# Mutating a nanobody against a Sphingomonas LuxR-type protein

The target is an HTH luxR-type domain-containing protein from Sphingomonas, possibly just one domain of it: MLNATERVIAGRRATPTVHTPAPTSELLSLREREIAQLVTCGLSNKEIAQTLRISHWTVSTHLRRVFAKLDINRRVELCRLVTNENAPRLPG

The starting binder is a nanobody, numbered sequentially along its chain: QVQLQESGGGLVQTGGSLRLSCKASGRTFSSLAMAWSRQAPGKQREFVASIRPDGDTTYYSGSVKGRFTVSRDNAKETVYLQMNDLKPEDSAVYYCAALEYGSSGGVLTLTVYWGRGTQVTVSS

Structure prediction before any mutation:
């Protein structure tokens, strides 16, 4: 298990860091979530394409769908949403 | 795997400045994107700023853009947040985060490592 336990590769997994079912996990397909996470980790579209072994065009197409699904239009908004979803929630 | 230690918080008057530091240990710092978030009492933690591993691209929330600057020194394994023109609404615990992706079961997953936070209080 993963967890945050740590990471990853190893393994990994958490608490409160939280686990809210995030809107992105409910709205985005698996590949879209992977791309959103890689954007948040600072990868460019080229780096994402190399990491996932898909074309740059395919990355761009997924990002347009991600932006539409999340009703955002800038990369920084995606970074904000993904980072906030991974923050610990307030108790109660 | 990554441990983060923030410092530099304190009490400051409106209009003042503070510089926060976050020292990372554990994994190779130069490969991690880093972020700052903050959490005011009774509110959810909110994104403040982030910086790519090589330092060439930064992102800011709208509420801090133009007043705050994120930077990093990879040789010292440290990320900084320079906060200028502070306002009472900037009062919060500020948390450093490191953002790492990895593969598990064929699926890429994001792990976010959080520090313990440093308190910033801006008085009127």
């Amino acid at each position: 298990m993963l967890n945050a336990t740590e990471r990853v590769i190893a393994g990994r997994r958490a608490t409160p860091t939280v686990h809210t079912p995030a809107p992105t996990s409910e709205l985005l397909s698996l590949r879209e979530r992977e791309i959103a996470q890689l954007v948040t980790c600072g990868l460019s579209n080229k780096e994402i394409a190399q990491t996932l072994r898909i074309s740059h065009w395919t990355v761009s197409t997924h990002l347009r769908r991600v932006f539409a699904k999340l009703d955002i239009n800038r990369r920084v908004e995606l970074c904000r949403l993904v980072t906030n979803e991974n923050a610990p929630r307030l108790p109660g | 795997q990554v441990q983060l230690q923030e410092s530099g918080g304190g009490l400051v008057q409106t209009g003042g400045s503070l510089r926060l530091s976050c020292k990372a240990s554990g994994r190779t710092f130069s490969s991690l994107a880093m972020a700052w978030s903050r959490q005011a009492p009774g509110k959810q933690r909110e994104f403040v700023a982030s910086i790519r591993p090589d330092g060439d691209t930064t992102y800011y929330s709208g509420s801090v853009k133009g007043r705050f600057t994120v930077s990093r020194d990879n040789a010292k394994e440290t990320v900084y947040l320079q906060m200028n023109d502070l306002k009472p609404e900037d009062s919060a615990v500020y948390y450093c985060a490191a953002l790492e992706y990895g593969s598990s079961g064929g699926v890429l997953t994001l792990t976010v490592y959080w520090g313990r936070g440093t308190q910033v209080t801006v008085s009127s």

All structures and binding changes here are computational predictions, not measurements.

1. Predicted binding to the target, given Glu100→Val, rises. This position in the binder's CDR3 loop only grazes target Cys41 before and after, while elsewhere binder Tyr59 gains packing against target Arg75. Removing a charge from the edge of the interface may help, but the local contacts do not explain the gain. This variant becomes the working design.

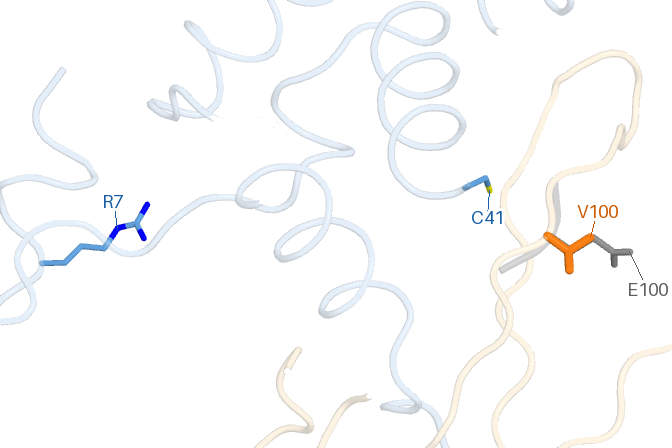
Glu100→Val with target Arg7 and Cys41, the old side chain in gray, the new one in orange and the target's residues in blue. Here and below, any dashes link polar atoms that lie close in one sampled model; the text follows the consensus of the predictions, so the two can differ.

2. The bottom line on Arg52→Gly/Val107→Asn/Leu108→Phe is much poorer predicted binding. In CDR2, glycine removes a positive charge near target Arg75. In CDR3, Asn107 loses valine's contact with target Leu30, and Phe108 still packs on target Glu34 and Leu38 but lacks leucine's backbone hydrogen bond to Glu34. Binder Leu110 also loses its backbone bond to target Gln37. With three mutations at once, the blame cannot be assigned from this variant alone.

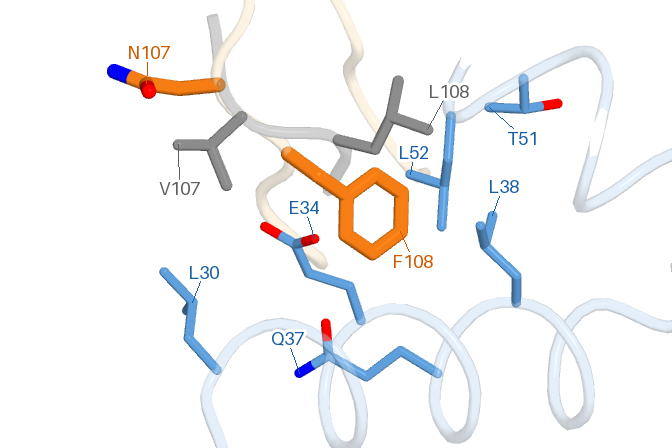
Leu108→Phe and Val107→Asn with target Leu30, Glu34, Gln37 and Leu38.

3. Introduced into the working design, Leu110→Ser greatly loosens modelled binding. This CDR3 leucine lies against target Gln37 and Cys41, and its backbone hydrogen-bonds to Gln37. With serine, the binder cannot be placed reliably on the target. Serine has the same backbone groups, so the likely loss is leucine's nonpolar bulk.

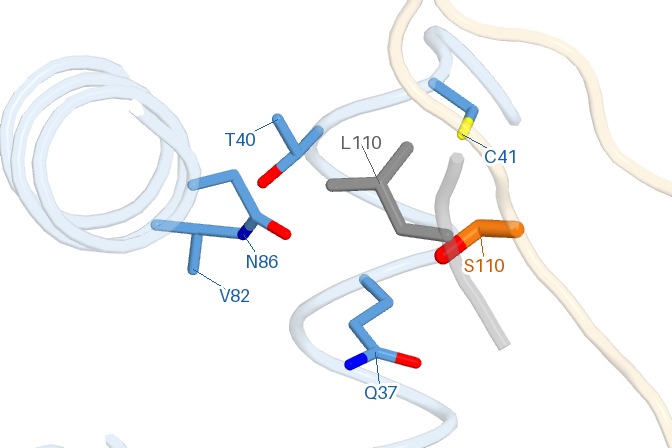
Leu110→Ser, overlaid on the earlier pose, with target Gln37, Thr40 and Cys41.

4. With Tyr101→Ala, predicted binding drops sharply. The CDR3 tyrosine covers target Leu38, Cys41 and Leu43, whereas alanine reaches only Cys41. Binder Tyr59 also loses contact with target Arg75 and Cys79. A lone methyl group is probably too small to shield this hydrophobic patch from water.

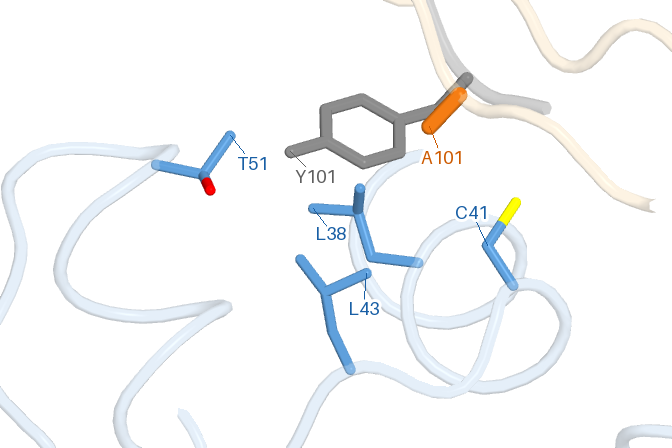
Tyr101→Ala with target Leu38, Cys41 and Leu43.

5. For Ala33→Ser/Arg52→Gln/Pro53→Leu, the prediction is much poorer binding. Beforehand, Ala33 in CDR1 rests on target Cys41, Arg52 rests on target Gly42, and Pro53 makes no consistent contact. The variant has no dependable pose to inspect. A hydroxyl beside Cys41 or a CDR2 loop freed of its stiffening proline could each do harm, but neither is tested alone.

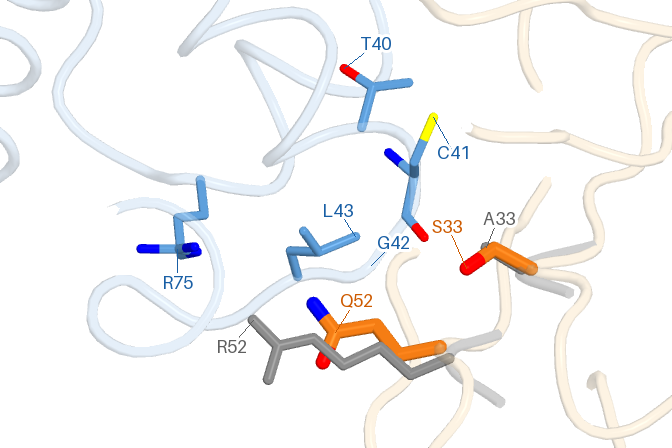
Arg52→Gln and Ala33→Ser, overlaid on the earlier pose, with target Cys41, Gly42 and Arg75.

6. Built into the working design, Val100→Leu/Tyr101→Leu/Leu108→Met greatly weakens computed binding. Binder Val100 hardly meets the target, but Tyr101 and Leu108 both press on target Leu38, and Leu108 also reaches target Glu34 and Leu52. The new pose is too uncertain to show what changes. All three replacements are hydrophobic, so that property alone seems insufficient in CDR3.

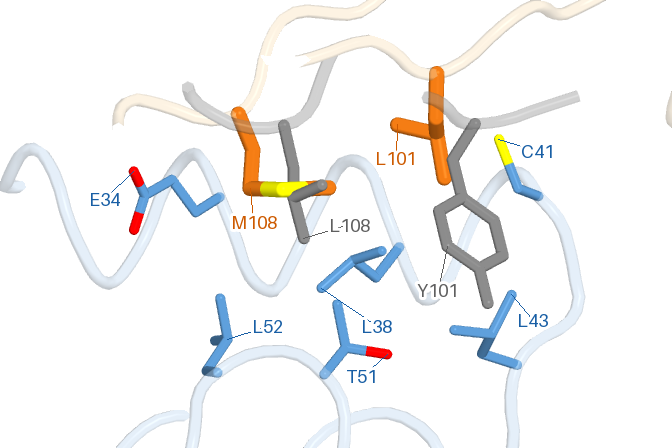
Leu108→Met and Tyr101→Leu with target Glu34, Leu38, Cys41 and Leu52.

7. Modelled binding, given Arg52→Trp/Tyr59→Glu/Leu108→Phe, drops. Trp52 spreads over target Val39, Gly42, Arg75 and Val76. In the same loop, Glu59 gives up tyrosine's packing on target Arg75, Val76 and Cys79, forming a salt bridge with target Arg80 but approaching the like-charged Glu77. Phe108 moves to target Thr51 and Leu52 and loses the backbone bond to Glu34. The new contacts apparently do not repay those surrendered.

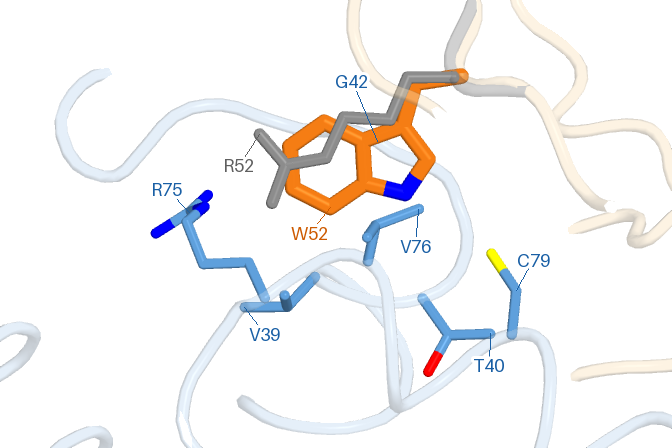
Arg52→Trp, with the old binder overlaid on the new pose, beside target Val39, Gly42, Arg75 and Val76.

8. The bottom line on Tyr59→Thr is far poorer predicted binding. The tyrosine lies across target Arg75, Val76 and Cys79, and without it no trustworthy pose emerges. Threonine retains a hydroxyl, but its short, branched side chain presumably cannot cover this helical surface as the ring does.

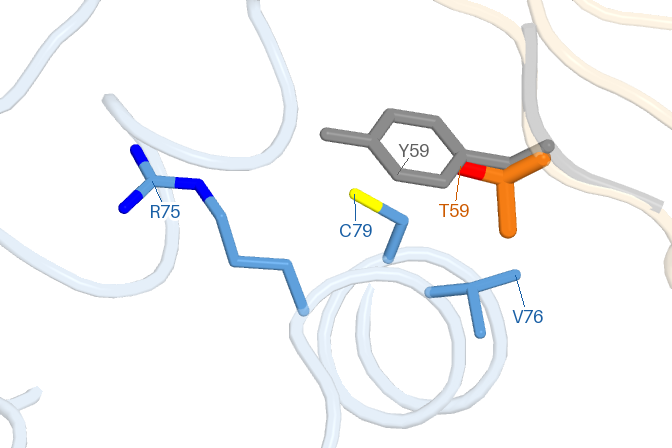
Tyr59→Thr, overlaid on the earlier pose, with target Arg75, Val76 and Cys79.

9. Introduced into the working design, Arg52→Gly tightens predicted binding. The arginine forms a salt bridge with target Glu47 in the starting complex, but in the working design it sits near the like-charged target Arg75. Glycine only brushes target Cys41 and Gly42, while binder Thr57 now packs on Gly42 and binder Tyr59 hydrogen-bonds to Arg75. Relief of repulsion and crowding plausibly outweighs the loss of binder Leu110's backbone bond to target Gln37. This also points to the CDR3 mutations as the trouble in variant 2. The working design now carries Val100 and Gly52.

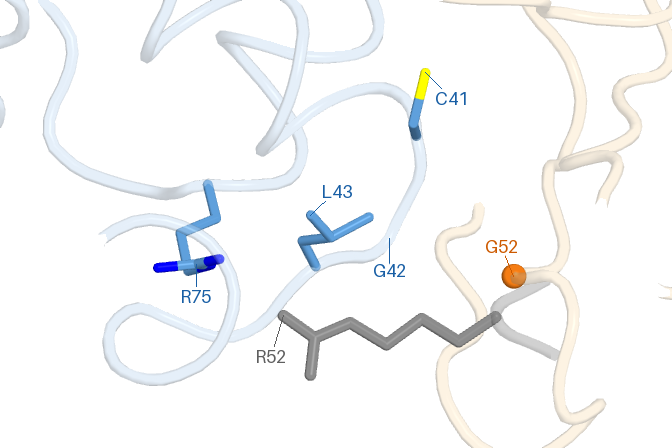
Arg52→Gly with target Cys41, Gly42 and Arg75.

10. With Ala33→Gln, computed binding falls steeply. Alanine's methyl group sits against target Cys41, and the glutamine variant cannot be positioned with confidence. The site probably has too little room for a long, polar side chain.

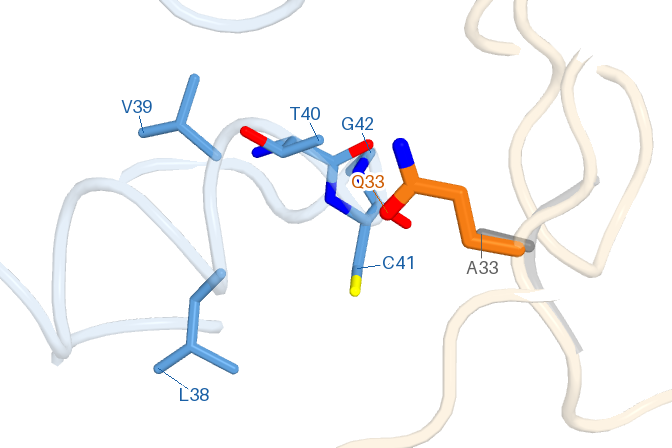
Ala33→Gln, overlaid on the earlier pose, with target Thr40, Cys41 and Gly42.

11. For Tyr59→Trp/Tyr101→Thr/Leu108→Tyr, the prediction is much weaker binding. The binder shifts on the target. Trp59 adds contact with target Val39 but loses the hydrogen bond to Arg75, and Thr101 keeps only target Leu38 from tyrosine's patch. Tyr108 leaves target Glu34, backbone bond included, and reaches toward Thr51 and Leu52. Any of these losses could contribute.

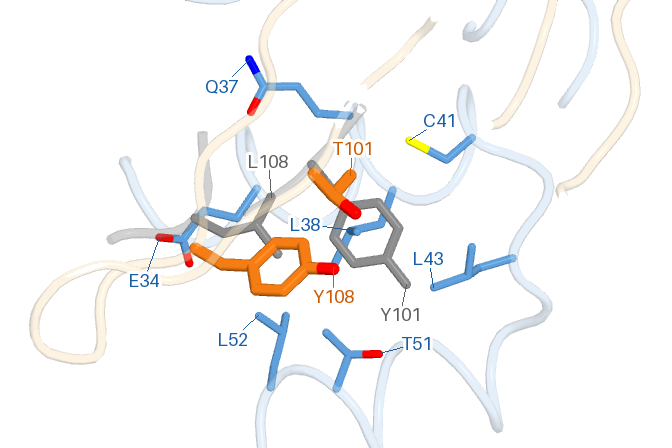
Leu108→Tyr and Tyr101→Thr with target Glu34, Leu38, Cys41, Thr51 and Leu52.

12. Placed in the working design, Ala33→Leu/Tyr59→Phe/Gly106→Leu greatly loosens modelled binding. No reliable pose results, leaving only chemistry to reason from. Leu33 may crowd target Cys41, Phe59 lacks tyrosine's hydroxyl for bonding to target Arg75, and Leu106 replaces a flexible CDR3 glycine that skims target Glu34. Their effects cannot be separated.

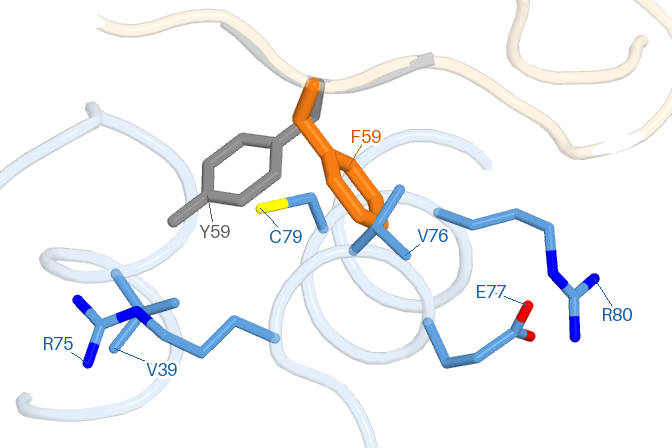
Tyr59→Phe, overlaid on the earlier pose, with target Arg75, Val76 and Cys79.

13. Predicted binding, given Tyr59→Gln/Tyr101→Val/Leu108→Ser, drops sharply. These mutations remove the ring over target Val76 and Cys79 and shrink two side chains that meet target Leu38. The binder's placement becomes uncertain, perhaps because CDR2 and CDR3 shed nonpolar surface together.

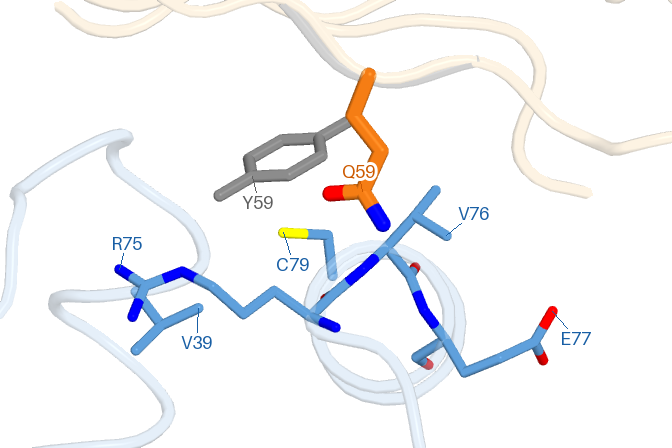
Tyr59→Gln, overlaid on the earlier pose, with target Arg75, Val76 and Cys79.

14. The bottom line on Tyr59→Gly is much poorer computed binding. Glycine retains only a faint touch on target Val76, losing the hydrogen bond to Arg75 and the packing on Arg75 and Cys79. Binder Thr57 also lets go of target Gly42, and binder Val107 of target Leu30, suggesting that the tyrosine steadies contacts beyond its own.

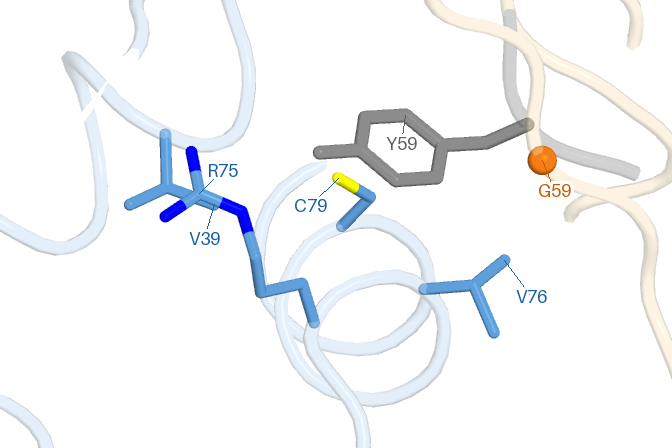
Tyr59→Gly with target Val39, Arg75, Val76 and Cys79.

15. Built into the working design, Tyr59→Trp greatly weakens predicted binding. The larger ring keeps target Val76 and Cys79 and adds Val39 and Gly42, but it loses both packing and hydrogen bonding with Arg75. Binder Thr57 no longer rests on target Gly42. Aromatic bulk therefore seems no substitute for tyrosine's particular shape and hydroxyl.

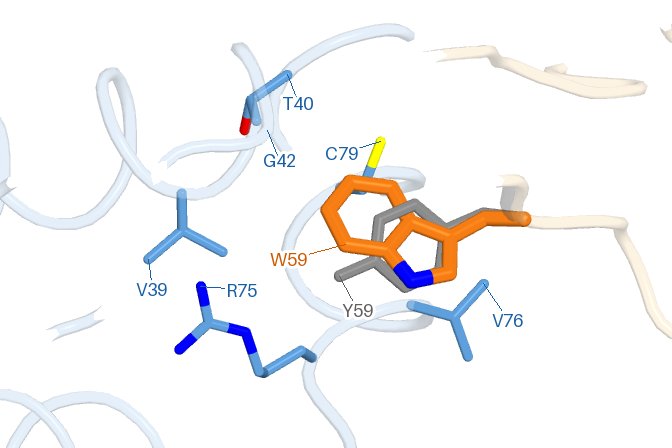
Tyr59→Trp, with the old binder overlaid on the new pose, beside target Val39, Gly42, Arg75 and Val76.

16. With Leu110→Arg, modelled binding falls steeply. Leucine packs against target Gln37, and the arginine variant finds no convincing pose. Since small, polar serine and long, charged arginine both fare badly, this position probably needs a nonpolar side chain.

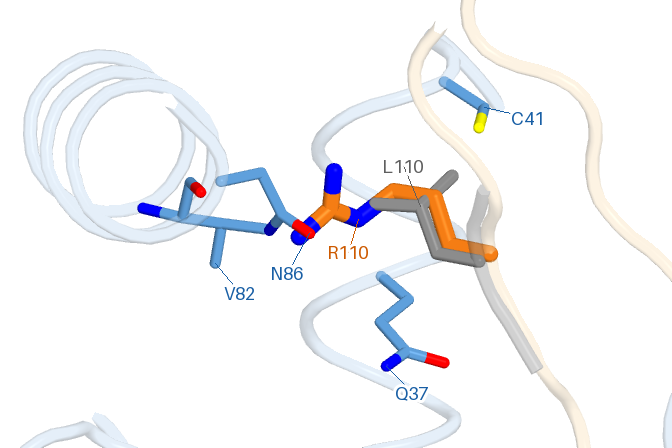
Leu110→Arg, overlaid on the earlier pose, with target Gln37, Cys41 and Val82.

17. For Tyr59→Gly/Gly106→Ile/Leu108→Phe, the prediction is far poorer binding. The original residues meet the target around Arg75 in the first case and Glu34 in the other two, and the new complex is too uncertain to read. Tyr59→Gly is very damaging alone in variant 14, so it may suffice here, and the CDR3 mutations do not rescue it.

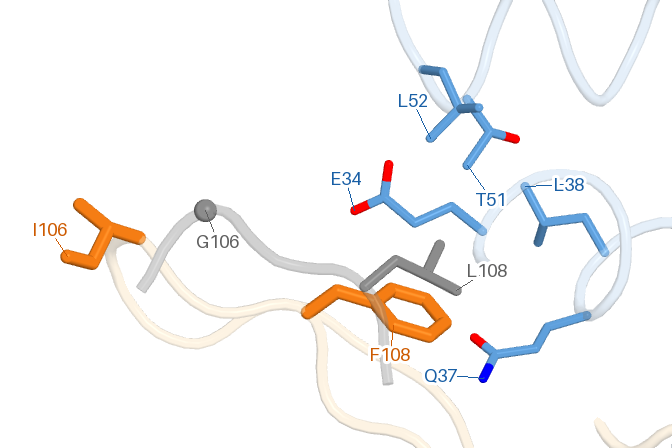
Leu108→Phe and Gly106→Ile, overlaid on the earlier pose, with target Glu34, Gln37 and Leu38.

18. Introduced into the working design, Leu99→Phe/Tyr101→Leu/Leu108→Ile tightens predicted binding. In CDR3, Leu99 packs only on target Thr40, whereas Phe99 also reaches Cys41 and Thr83, bridging two target helices. Leu101 keeps target Leu38 and Cys41 but releases Leu43. Ile108 gives up target Gln37 and Leu38 yet retains both packing and the backbone bond with Glu34. Binder Phe47 gains target Cys79, and binder Val107 gains target Glu34. The new ring is a tempting explanation, but no variant isolates it, and Leu101's presence in variant 6 suggests that context matters. All three mutations join the working design.

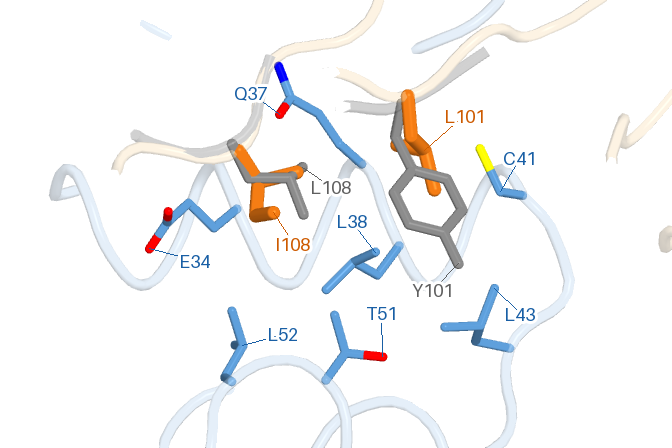
Leu108→Ile and Tyr101→Leu with target Glu34, Gln37, Leu38, Cys41 and Leu43.

19. Predicted binding, given Val100→Gln, stays about level. Neither side chain makes lasting contact with the target, which fits the small effect of this swap between uncharged residues. The working design keeps valine.

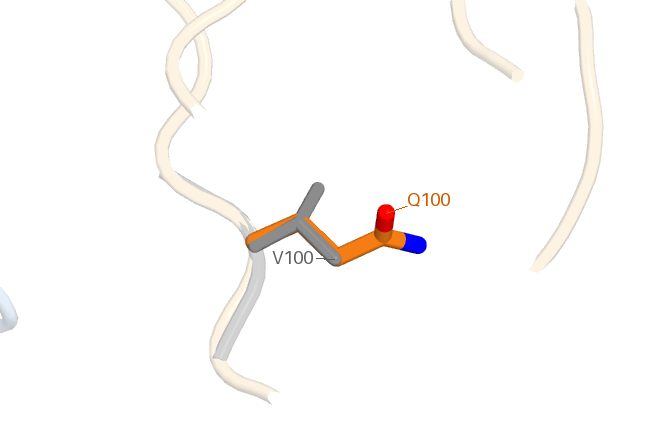
Val100→Gln, with no target residue near enough to be drawn.

The best design overall is variant 18, which carries Arg52→Gly/Leu99→Phe/Glu100→Val/Tyr101→Leu/Leu108→Ile. It is predicted to bind far better than the starting nanobody, through a confidently modelled interface.

Its sequence is: QVQLQESGGGLVQTGGSLRLSCKASGRTFSSLAMAWSRQAPGKQREFVASIGPDGDTTYYSGSVKGRFTVSRDNAKETVYLQMNDLKPEDSAVYYCAAFVLGSSGGVITLTVYWGRGTQVTVSS

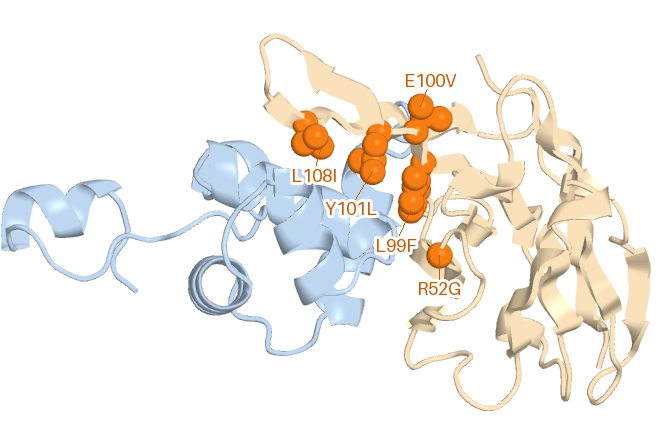
The whole final complex, with the target in pale blue, the binder in pale orange and the side chains that differ from the start as orange spheres.

Against this target, the predictions favor closely fitted nonpolar packing around target Leu38, Cys41 and Cys79, supported by well-placed hydrogen bonds. In the binder's CDR2, they favor tyrosine at 59, bonded to target Arg75, and glycine at 52, which appears to let Thr57 settle on target Gly42. In CDR3, they favor Phe99, Leu101 and Ile108 as a set, with the backbone bond to target Glu34 intact, along with leucine at 110 and an uncharged residue at 100. Alanine fares best at binder position 33. Framework residues Arg45, Phe47 and Trp114 hold the target's stretch from Cys79 to Pro88, though no variant tests them.

The predictions argue against replacing binder Tyr59, even with a larger ring, and against enlarging Ala33, cutting 101 down to alanine, making 110 polar or charged, or keeping a positive charge at 52 beside target Arg75. Aromatic residues at 108 also merit caution: every variant carrying one fares worse, although each has other mutations too.